# Designing a minibinder for a Lachnospiraceae helix-turn-helix regulator

The target is a helix-turn-helix transcriptional regulator from Lachnospiraceae, possibly a single domain of the protein. The binding site is mostly helical, with a few loop residues, and combines hydrophobic and charged side chains.

Target sequence: MAFAEINIQEIIQEKKNNSEEFYNTWKKSEDEYRLIAEMIELRKQKGISQTQLARTIGNRQQVISRIEKKENSPSLKMFCCILDSLGYELKIVKKN

Starting binder, a 93-residue minibinder: GLSYDEFFTEEAKELIKEIEEKAKEFEERVKKIKKDDKKALIKALIKFLIDAQYILQLLKKSLEKSGLSPEIQEEQYKYAQKIVIEAIEKVLQ

Folding the sequences together gives this model.
């Protein structure tokens, strides 16, 4: 029974449907939090620690840690700097 | 069945470890939030759900390239997803 009933997408959709506050907060947060989640996994895939990343961009490990925990939003400049150190860049693309 | 090391690929084990770490981080964050602070609880849940969703996407892609049968792929994915769901239930009960 448990294996047939609930997955993460159903939980997300249920919360969106039943809480306007959840829905509005999700919409406001979604793009930033997804980019940070992707950044975390890119760093880990390359085997780079938070300390190594911080050193590369001239910052402290605590700053990287807070960004990854979503406690502080990075500035656009900071986020671009992090991505550059990982070999990535931001692009503006048209939605389909 | 198979032991953890025999059932999962190395990439899948790494992704599952990351989900476990995010679940622990979520549980610790919620412990610091006052019970009646609904906005902070919603934010903590959303942070966890978005991280977990992305890691589960990566796991699904890894399993699709693994050569494993669709049944085994589903079993491994559900194992990882159960960790996420249990963390939510533990915190929200």
């Amino acid at each position: 029974m448990a294996f047939a009933e609930i997955n993460i997408q159903e939980i997300i959709q249920e919360k969106k449907n039943n809480s306007e506050e959840f829905y509005n907060t999700w919409k406001k947060s979604e793009d930033e939090y997804r980019l940070i989640a992707e950044m975390i996994e890119l760093r880990k895939q390359k085997g780079i620690s938070q300390t190594q990343l911080a050193r590369t961009i001239g910052n402290r490990q605590q700053v990287i840690s807070r960004i990854e925990k979503k406690e502080n939003s990075p500035s656009l400049k900071m986020f671009c700097c992090i991505l550059d150190s990982l070999g990535y860049e931001l692009k503006i693309v048209k939605k389909n | 069945g198979l032991s953890y090391d025999e059932f999962f690929t190395e990439e899948a084990k790494e992704l599952i470890k990351e989900i476990e770490e995010k679940a622990k981080e979520f549980e610790e964050r919620v412990k610091k939030i006052k019970k009646d602070d609904k906005k902070a609880l919603i934010k903590a849940l959303i942070k966890f759900l978005i991280d977990a969703q992305y890691i589960l996407q990566l796991l699904k892609k890894s399993l699709e390239k693994s050569g494993l049968s669709p049944e085994i792929q589903e079993e491994q994915y559900k194992y990882a997803q159960k960790i996420v769901i249990e963390a939510i239930e533990k915190v929200l009960q």

All structures and outcomes here are model predictions, and none has been tested experimentally. Each mutant is built from the best design so far, called the reference, and compared with it. Mutations always refer to the binder.

## 1. Q53H/L58W/L92I

Q: How would Q53H/L58W/L92I change the predicted interaction with the target?

A: It would weaken it greatly, so the starting design stays the reference. On binder helix 2, Trp58 packs against target Glu41 as leucine did and adds a hydrogen bond, while His53 retains little of glutamine's already faint contact. Position 92, on helix 3, grazes target Lys15 either way.

The binder shifts, however, and its Glu18 and Glu21 lose hold of target Lys44. The bulky tryptophan may force that movement, but no mutation is tested alone.

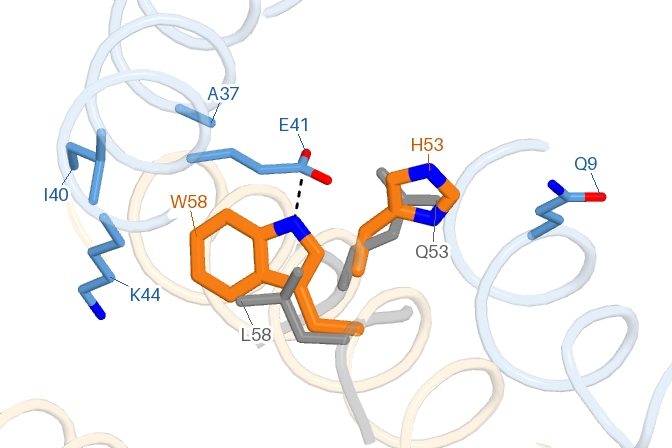
L58W and Q53H near target Gln9, Glu41 and Lys44, with the old binder laid onto the new pose, old side chains gray, new ones orange and target residues blue. Dashes in these pictures mark polar contacts in a single prediction; the text goes by what most predictions agree on, which may be fewer bonds.

## 2. K78Q

Q: Is the K78Q mutant predicted to lose or gain affinity relative to the reference?

A: Neither, and the reference is unchanged. At this position on binder helix 3, neither lysine nor glutamine makes steady contact with the target, which probably explains why removing the charge matters so little.

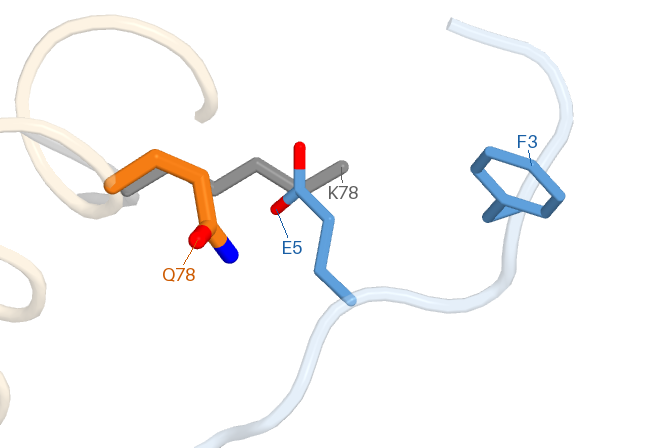
K78Q with target Phe3 and Glu5.

## 3. I46D/K47R/Y54K

Q: Good or bad for predicted binding: I46D/K47R/Y54K?

A: Very bad, and the mutant is discarded. All three positions lie on binder helix 2. Originally, Ile46 rests against target Phe22, Thr25, Trp26 and Tyr33; Lys47 against target Tyr33 and Lys70; and Tyr54 against target Ala37, Glu38 and Glu41.

The mutant has no reliably modelled placement, so its contacts cannot be read. Burying aspartate among aromatic rings is a plausible cost, although the other mutations may contribute.

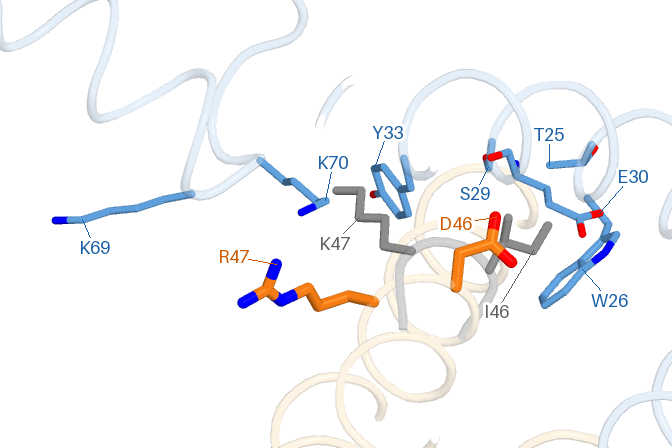
I46D and K47R with target Thr25, Trp26, Tyr33 and Lys70.

## 4. E18S/K78Q/K82R

Q: For predicted binding, is the E18S/K78Q/K82R mutant an upgrade or a downgrade?

A: An upgrade, and it becomes the reference with all three mutations. On binder helix 1, Glu18 packs against target Lys44 but puts a negative charge near target Glu41. Small, neutral Ser18 hydrogen-bonds to both. On helix 3, two previously idle positions reach target Ile6: Gln78 packs against it and hydrogen-bonds to its backbone, and Arg82 also leans on it.

Relief of charge repulsion is an appealing explanation, especially as K78Q alone made little difference, but the credit belongs to the set.

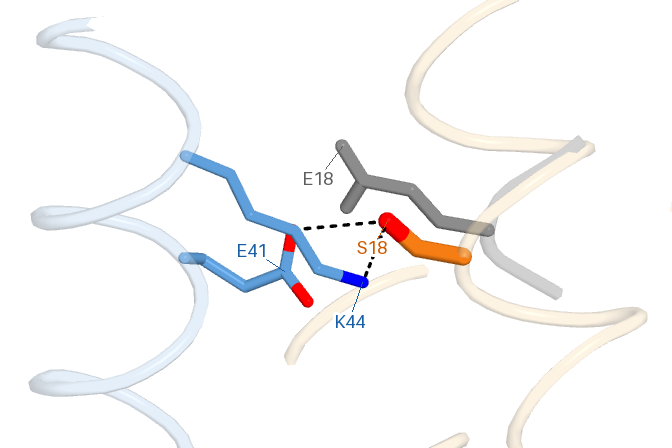
E18S with target Glu41 and Lys44.

## 5. D51I

Q: Is D51I predicted to impair binding to the target?

A: Yes, severely, and the reference stands. Asp51, on binder helix 2, forms a salt bridge with target Lys70. Isoleucine packs against that lysine and target Ala37 but cannot balance the charge. Binder Ile42 also loses target Phe22, and binder Leu45 loses target Lys15. The added hydrophobic contact appears to be a poor substitute for the ion pair.

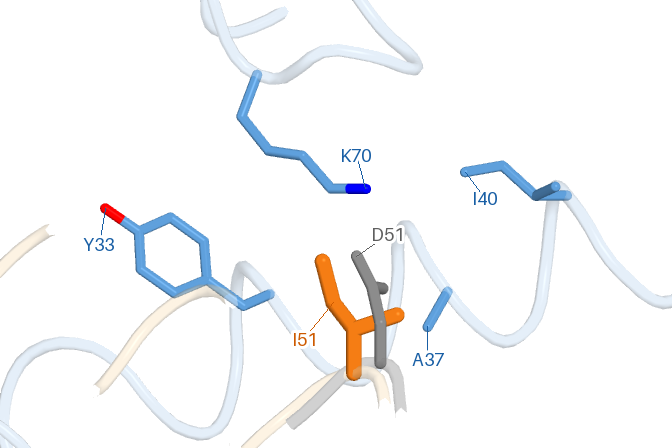
D51I with target Ala37 and Lys70.

## 6. L49I

Q: Is L49I tolerated without loss of predicted affinity?

A: No, predicted affinity falls, so Leu49 stays. This leucine on binder helix 2 nestles against target Ile12, Phe22 and Trp26. Isoleucine keeps Ile12 and Trp26 and picks up target Ile8, but lets go of Phe22. The two side chains are equally large, yet isoleucine branches nearer the backbone, which suggests that shape matters in this patch.

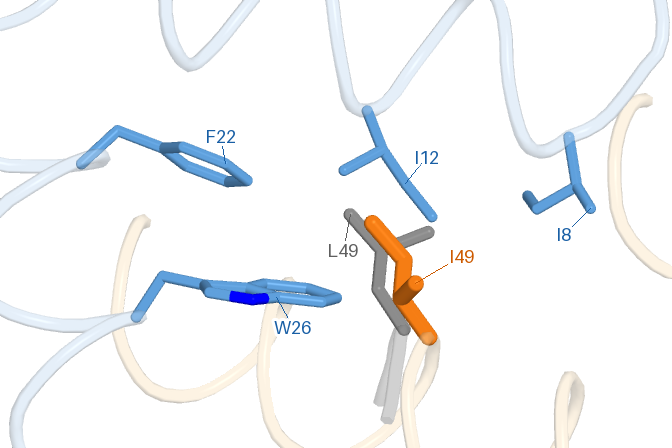
L49I with target Ile8, Ile12, Phe22 and Trp26.

## 7. K47I

Q: How would K47I change the predicted interaction with the target?

A: It likely wouldn't change it, and the reference keeps Lys47. On binder helix 2, this lysine lies against target Tyr33 and Lys70 and hydrogen-bonds to the latter's backbone. Isoleucine preserves the packing without the bond. Lysine's hydrocarbon stem may therefore be its more useful part here.

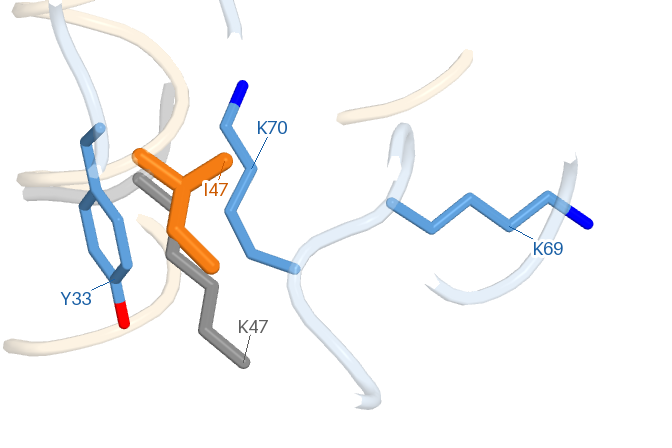
K47I with target Tyr33, Lys69 and Lys70.

## 8. L56M

Q: Relative to the reference, does the L56M mutant lose or gain predicted affinity?

A: Neither gain nor loss is predicted, and Leu56 is retained. Methionine, also hydrophobic but more flexible, takes over this helix 2 residue's contact with target Ile8. Binder Gln78 and Gln81 release target Ile6 while Gln81 picks up target Asn7, suggesting that this edge can rearrange at little cost.

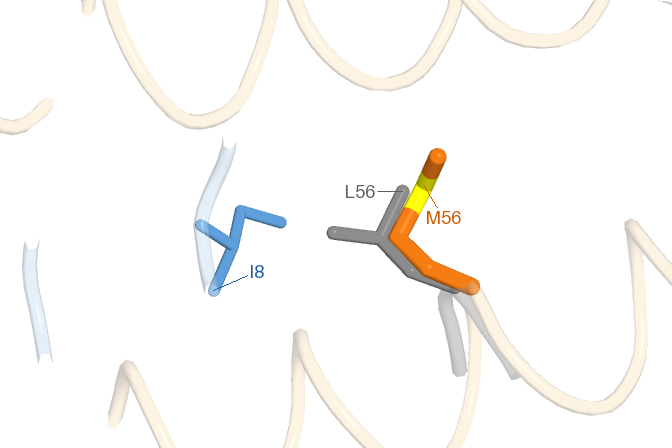
L56M with target Ile8.

## 9. K38H/I50D/L56F

Q: Is K38H/I50D/L56F expected to be good or bad for binding?

A: Very bad, leaving the reference in place. Along binder helix 2, Lys38 has no lasting target contact, Ile50 sits against target Trp26, Tyr33 and Arg34, and Leu56 meets target Ile8.

The mutant's position on the target is too uncertain to interpret. As in mutant 3, aspartate replaces an isoleucine facing aromatic rings, where shedding water from a charge should be costly. Crowding by binder Phe56 could also contribute.

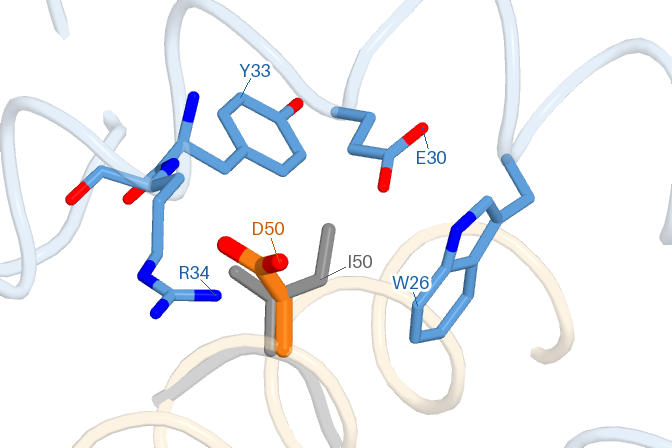
I50D with target Trp26, Tyr33 and Arg34, the mutant laid onto the earlier design's pose.

## 10. E14R

Q: Is the E14R mutant a predicted upgrade or downgrade for binding?

A: An upgrade, and Arg14 is carried into the new reference. Glu14, on binder helix 1, makes no persistent target contact. Arginine forms a salt bridge with target Glu41 and packs along target Lys44 and Gln45. With only one mutation, the credit is clear, and the likely reason is a long side chain delivering positive charge to an acidic partner.

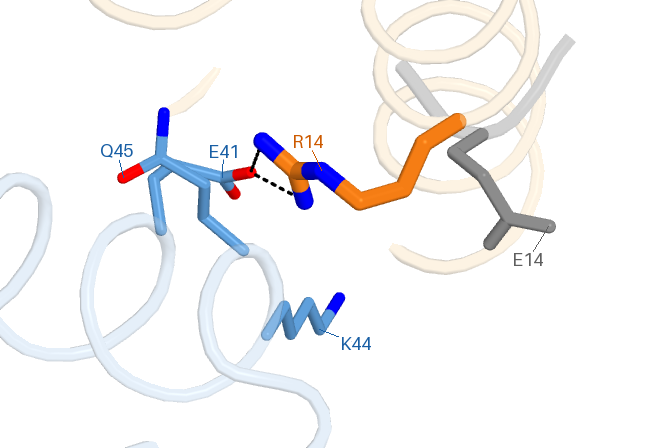
E14R with target Glu41, Lys44 and Gln45.

## 11. L15H/E21W/I46V

Q: Does L15H/E21W/I46V impair predicted binding?

A: Yes, it does, and the mutant is set aside. On binder helix 1, position 15 only brushes target Glu41 with either side chain, but Trp21 gives up glutamate's salt bridge to target Lys44 for a glancing touch. On helix 2, Val46 keeps isoleucine's contacts with target Phe22, Thr25 and Trp26. The lost salt bridge is the most visible suspect, though this mutant cannot single it out.

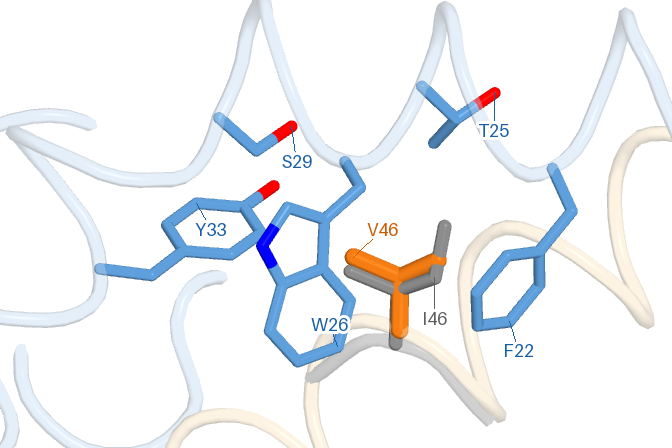
I46V with target Phe22, Thr25 and Trp26.

## 12. I46V

Q: Is I46V alone tolerated without loss of predicted affinity?

A: Yes, predicted affinity is about unchanged, and the reference keeps Ile46. Valine is one carbon smaller but similarly branched and hydrophobic, and it still meets target Phe22, Thr25 and Trp26. This points to L15H, E21W or the combination as the source of mutant 11's decline.

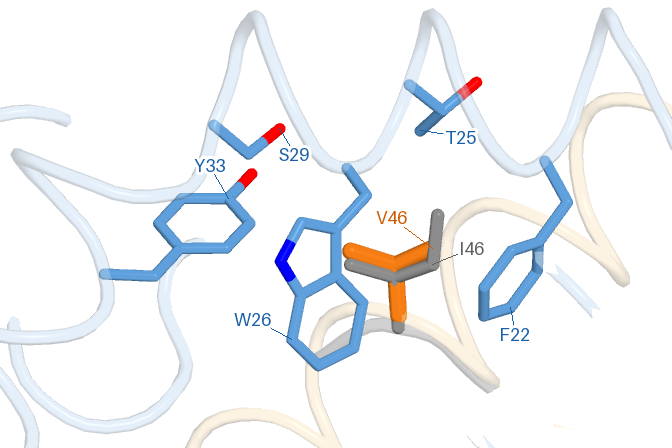
I46V on its own, with target Phe22, Thr25 and Trp26.

## 13. K39D/E74R/I85L

Q: How would K39D/E74R/I85L change the modelled interaction with the target?

A: It would probably change little, so none of these mutations is kept. On binder helix 2, Asp39 brings a like charge close to target Glu21, which lysine only skims. On helix 3, Arg74 gains a salt bridge to target Glu5 where glutamate had no steady partner, and Leu85 trades target Ile8 and Ile11 for Ile6. These effects may cancel, or each may be small.

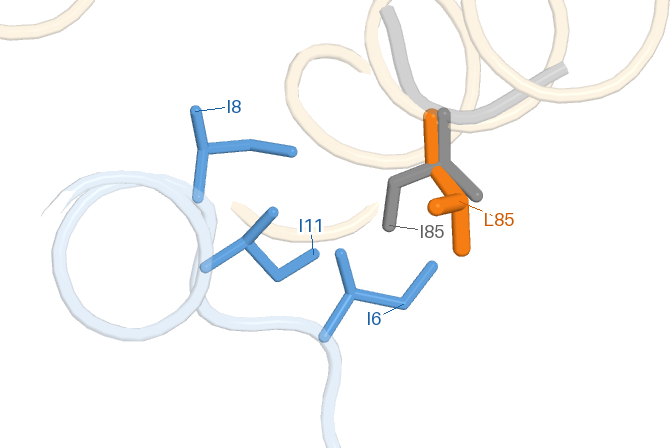
I85L with target Ile6, Ile8 and Ile11.

## 14. R14W/L56M/Q78K

Q: Would the R14W/L56M/Q78K mutant be expected to lose or gain affinity against the reference?

A: It is predicted to lose affinity, and the reference holds. Binder Trp14 still packs against target Lys44 and Gln45 but lacks arginine's salt bridge to target Glu41. Binder Met56 loosens from target Ile8, while Lys78 replaces glutamine's hydrogen bond to target Glu5 with a salt bridge.

Swapping these same residues singly at binder positions 56 and 78 had little effect in earlier designs. That makes the loss of Arg14 the likeliest cause, although it is not isolated here.

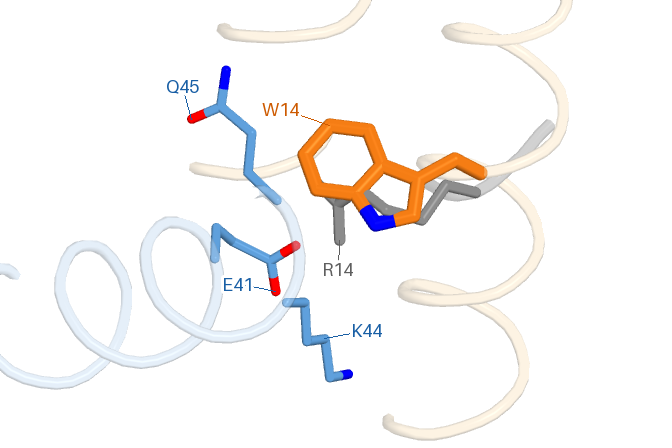
R14W with target Glu41, Lys44 and Gln45.

## 15. D51I

Q: Good or bad for predicted binding: D51I, now in a binder carrying Arg14?

A: Very bad, so Asp51 remains. Isoleucine again replaces the salt bridge to target Lys70 with packing against that residue and target Ala37. Binder Tyr54 and Gln57 also lose target Arg34, and binder Arg29 loses its hydrogen bond to the backbone of target Lys69. A large penalty in both backgrounds suggests that this ion pair anchors the interface.

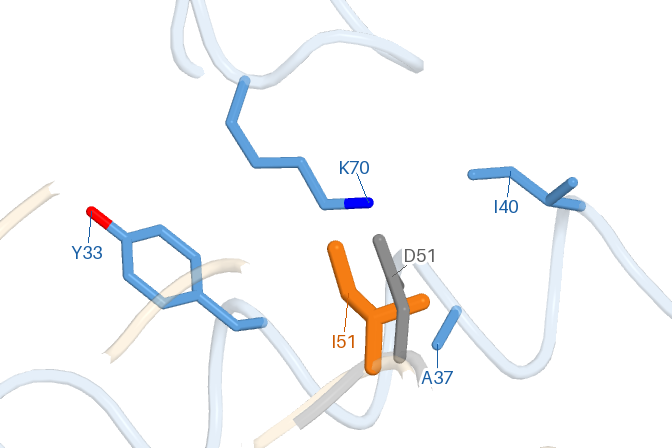
D51I with target Tyr33, Ala37, Ile40 and Lys70.

## 16. E11K/L15I/Y54F

Q: In predicted binding, is the E11K/L15I/Y54F mutant an upgrade or a downgrade?

A: A downgrade, and it is not adopted. On binder helix 1, positions 11 and 15 lose their faint contacts with target Gln45 and Glu41, respectively. On helix 2, Phe54 lacks tyrosine's hydroxyl and loses target Arg34 while retaining Ala37, Glu38 and Glu41.

Binder Arg14, though unmutated, loses its salt bridge and packing. Its altered neighbours may disturb it, but the contacts do not reveal which mutation is responsible.

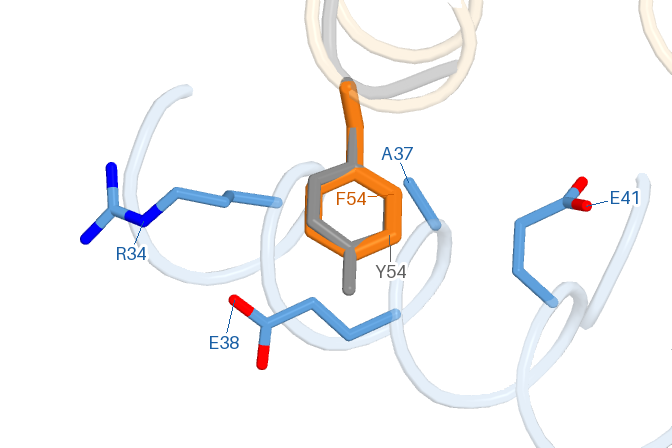
Y54F with target Arg34, Ala37, Glu38 and Glu41.

## What the target wants from a binder

The best design overall is mutant 10, which carries E14R/E18S/K78Q/K82R. It is predicted to bind far better than the starting design, with a confidently modelled interface.

Final sequence: GLSYDEFFTEEAKRLIKSIEEKAKEFEERVKKIKKDDKKALIKALIKFLIDAQYILQLLKKSLEKSGLSPEIQEEQYQYAQRIVIEAIEKVLQ

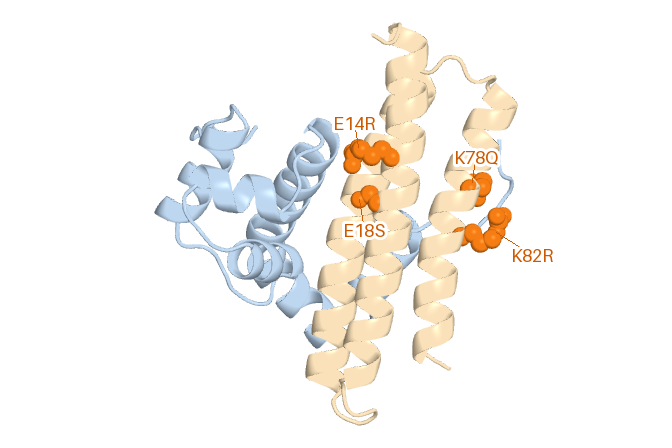
The whole final complex, with the target pale blue, the binder pale orange and side chains that differ from the start as orange spheres.

The predictions favor a hydrophobic face on binder helix 2, with Ile46, Leu49 and Ile50 covering the target's aromatic patch of Phe22, Trp26 and Tyr33. Position 49 prefers leucine to isoleucine, whereas 46 accepts valine, 47 accepts isoleucine and 56 accepts methionine. Binder Tyr54 extends the packing toward target Glu41, and Val84 and Ile85 on helix 3 cover target Ile8.

Around this core, the predictions favor matched charges: binder Asp51 with target Lys70, and binder Arg14 with target Glu41. Binder Glu21 pairing with target Lys44, and neutral Ser18 bridging target Glu41 and Lys44, also look useful, though their support comes from combined mutations.

The predictions argue against trading those salt bridges for hydrophobic bulk, most clearly at binder position 51. Aspartate at 46 or 50 and tryptophan at 58 also look risky, although each was tried only alongside other mutations.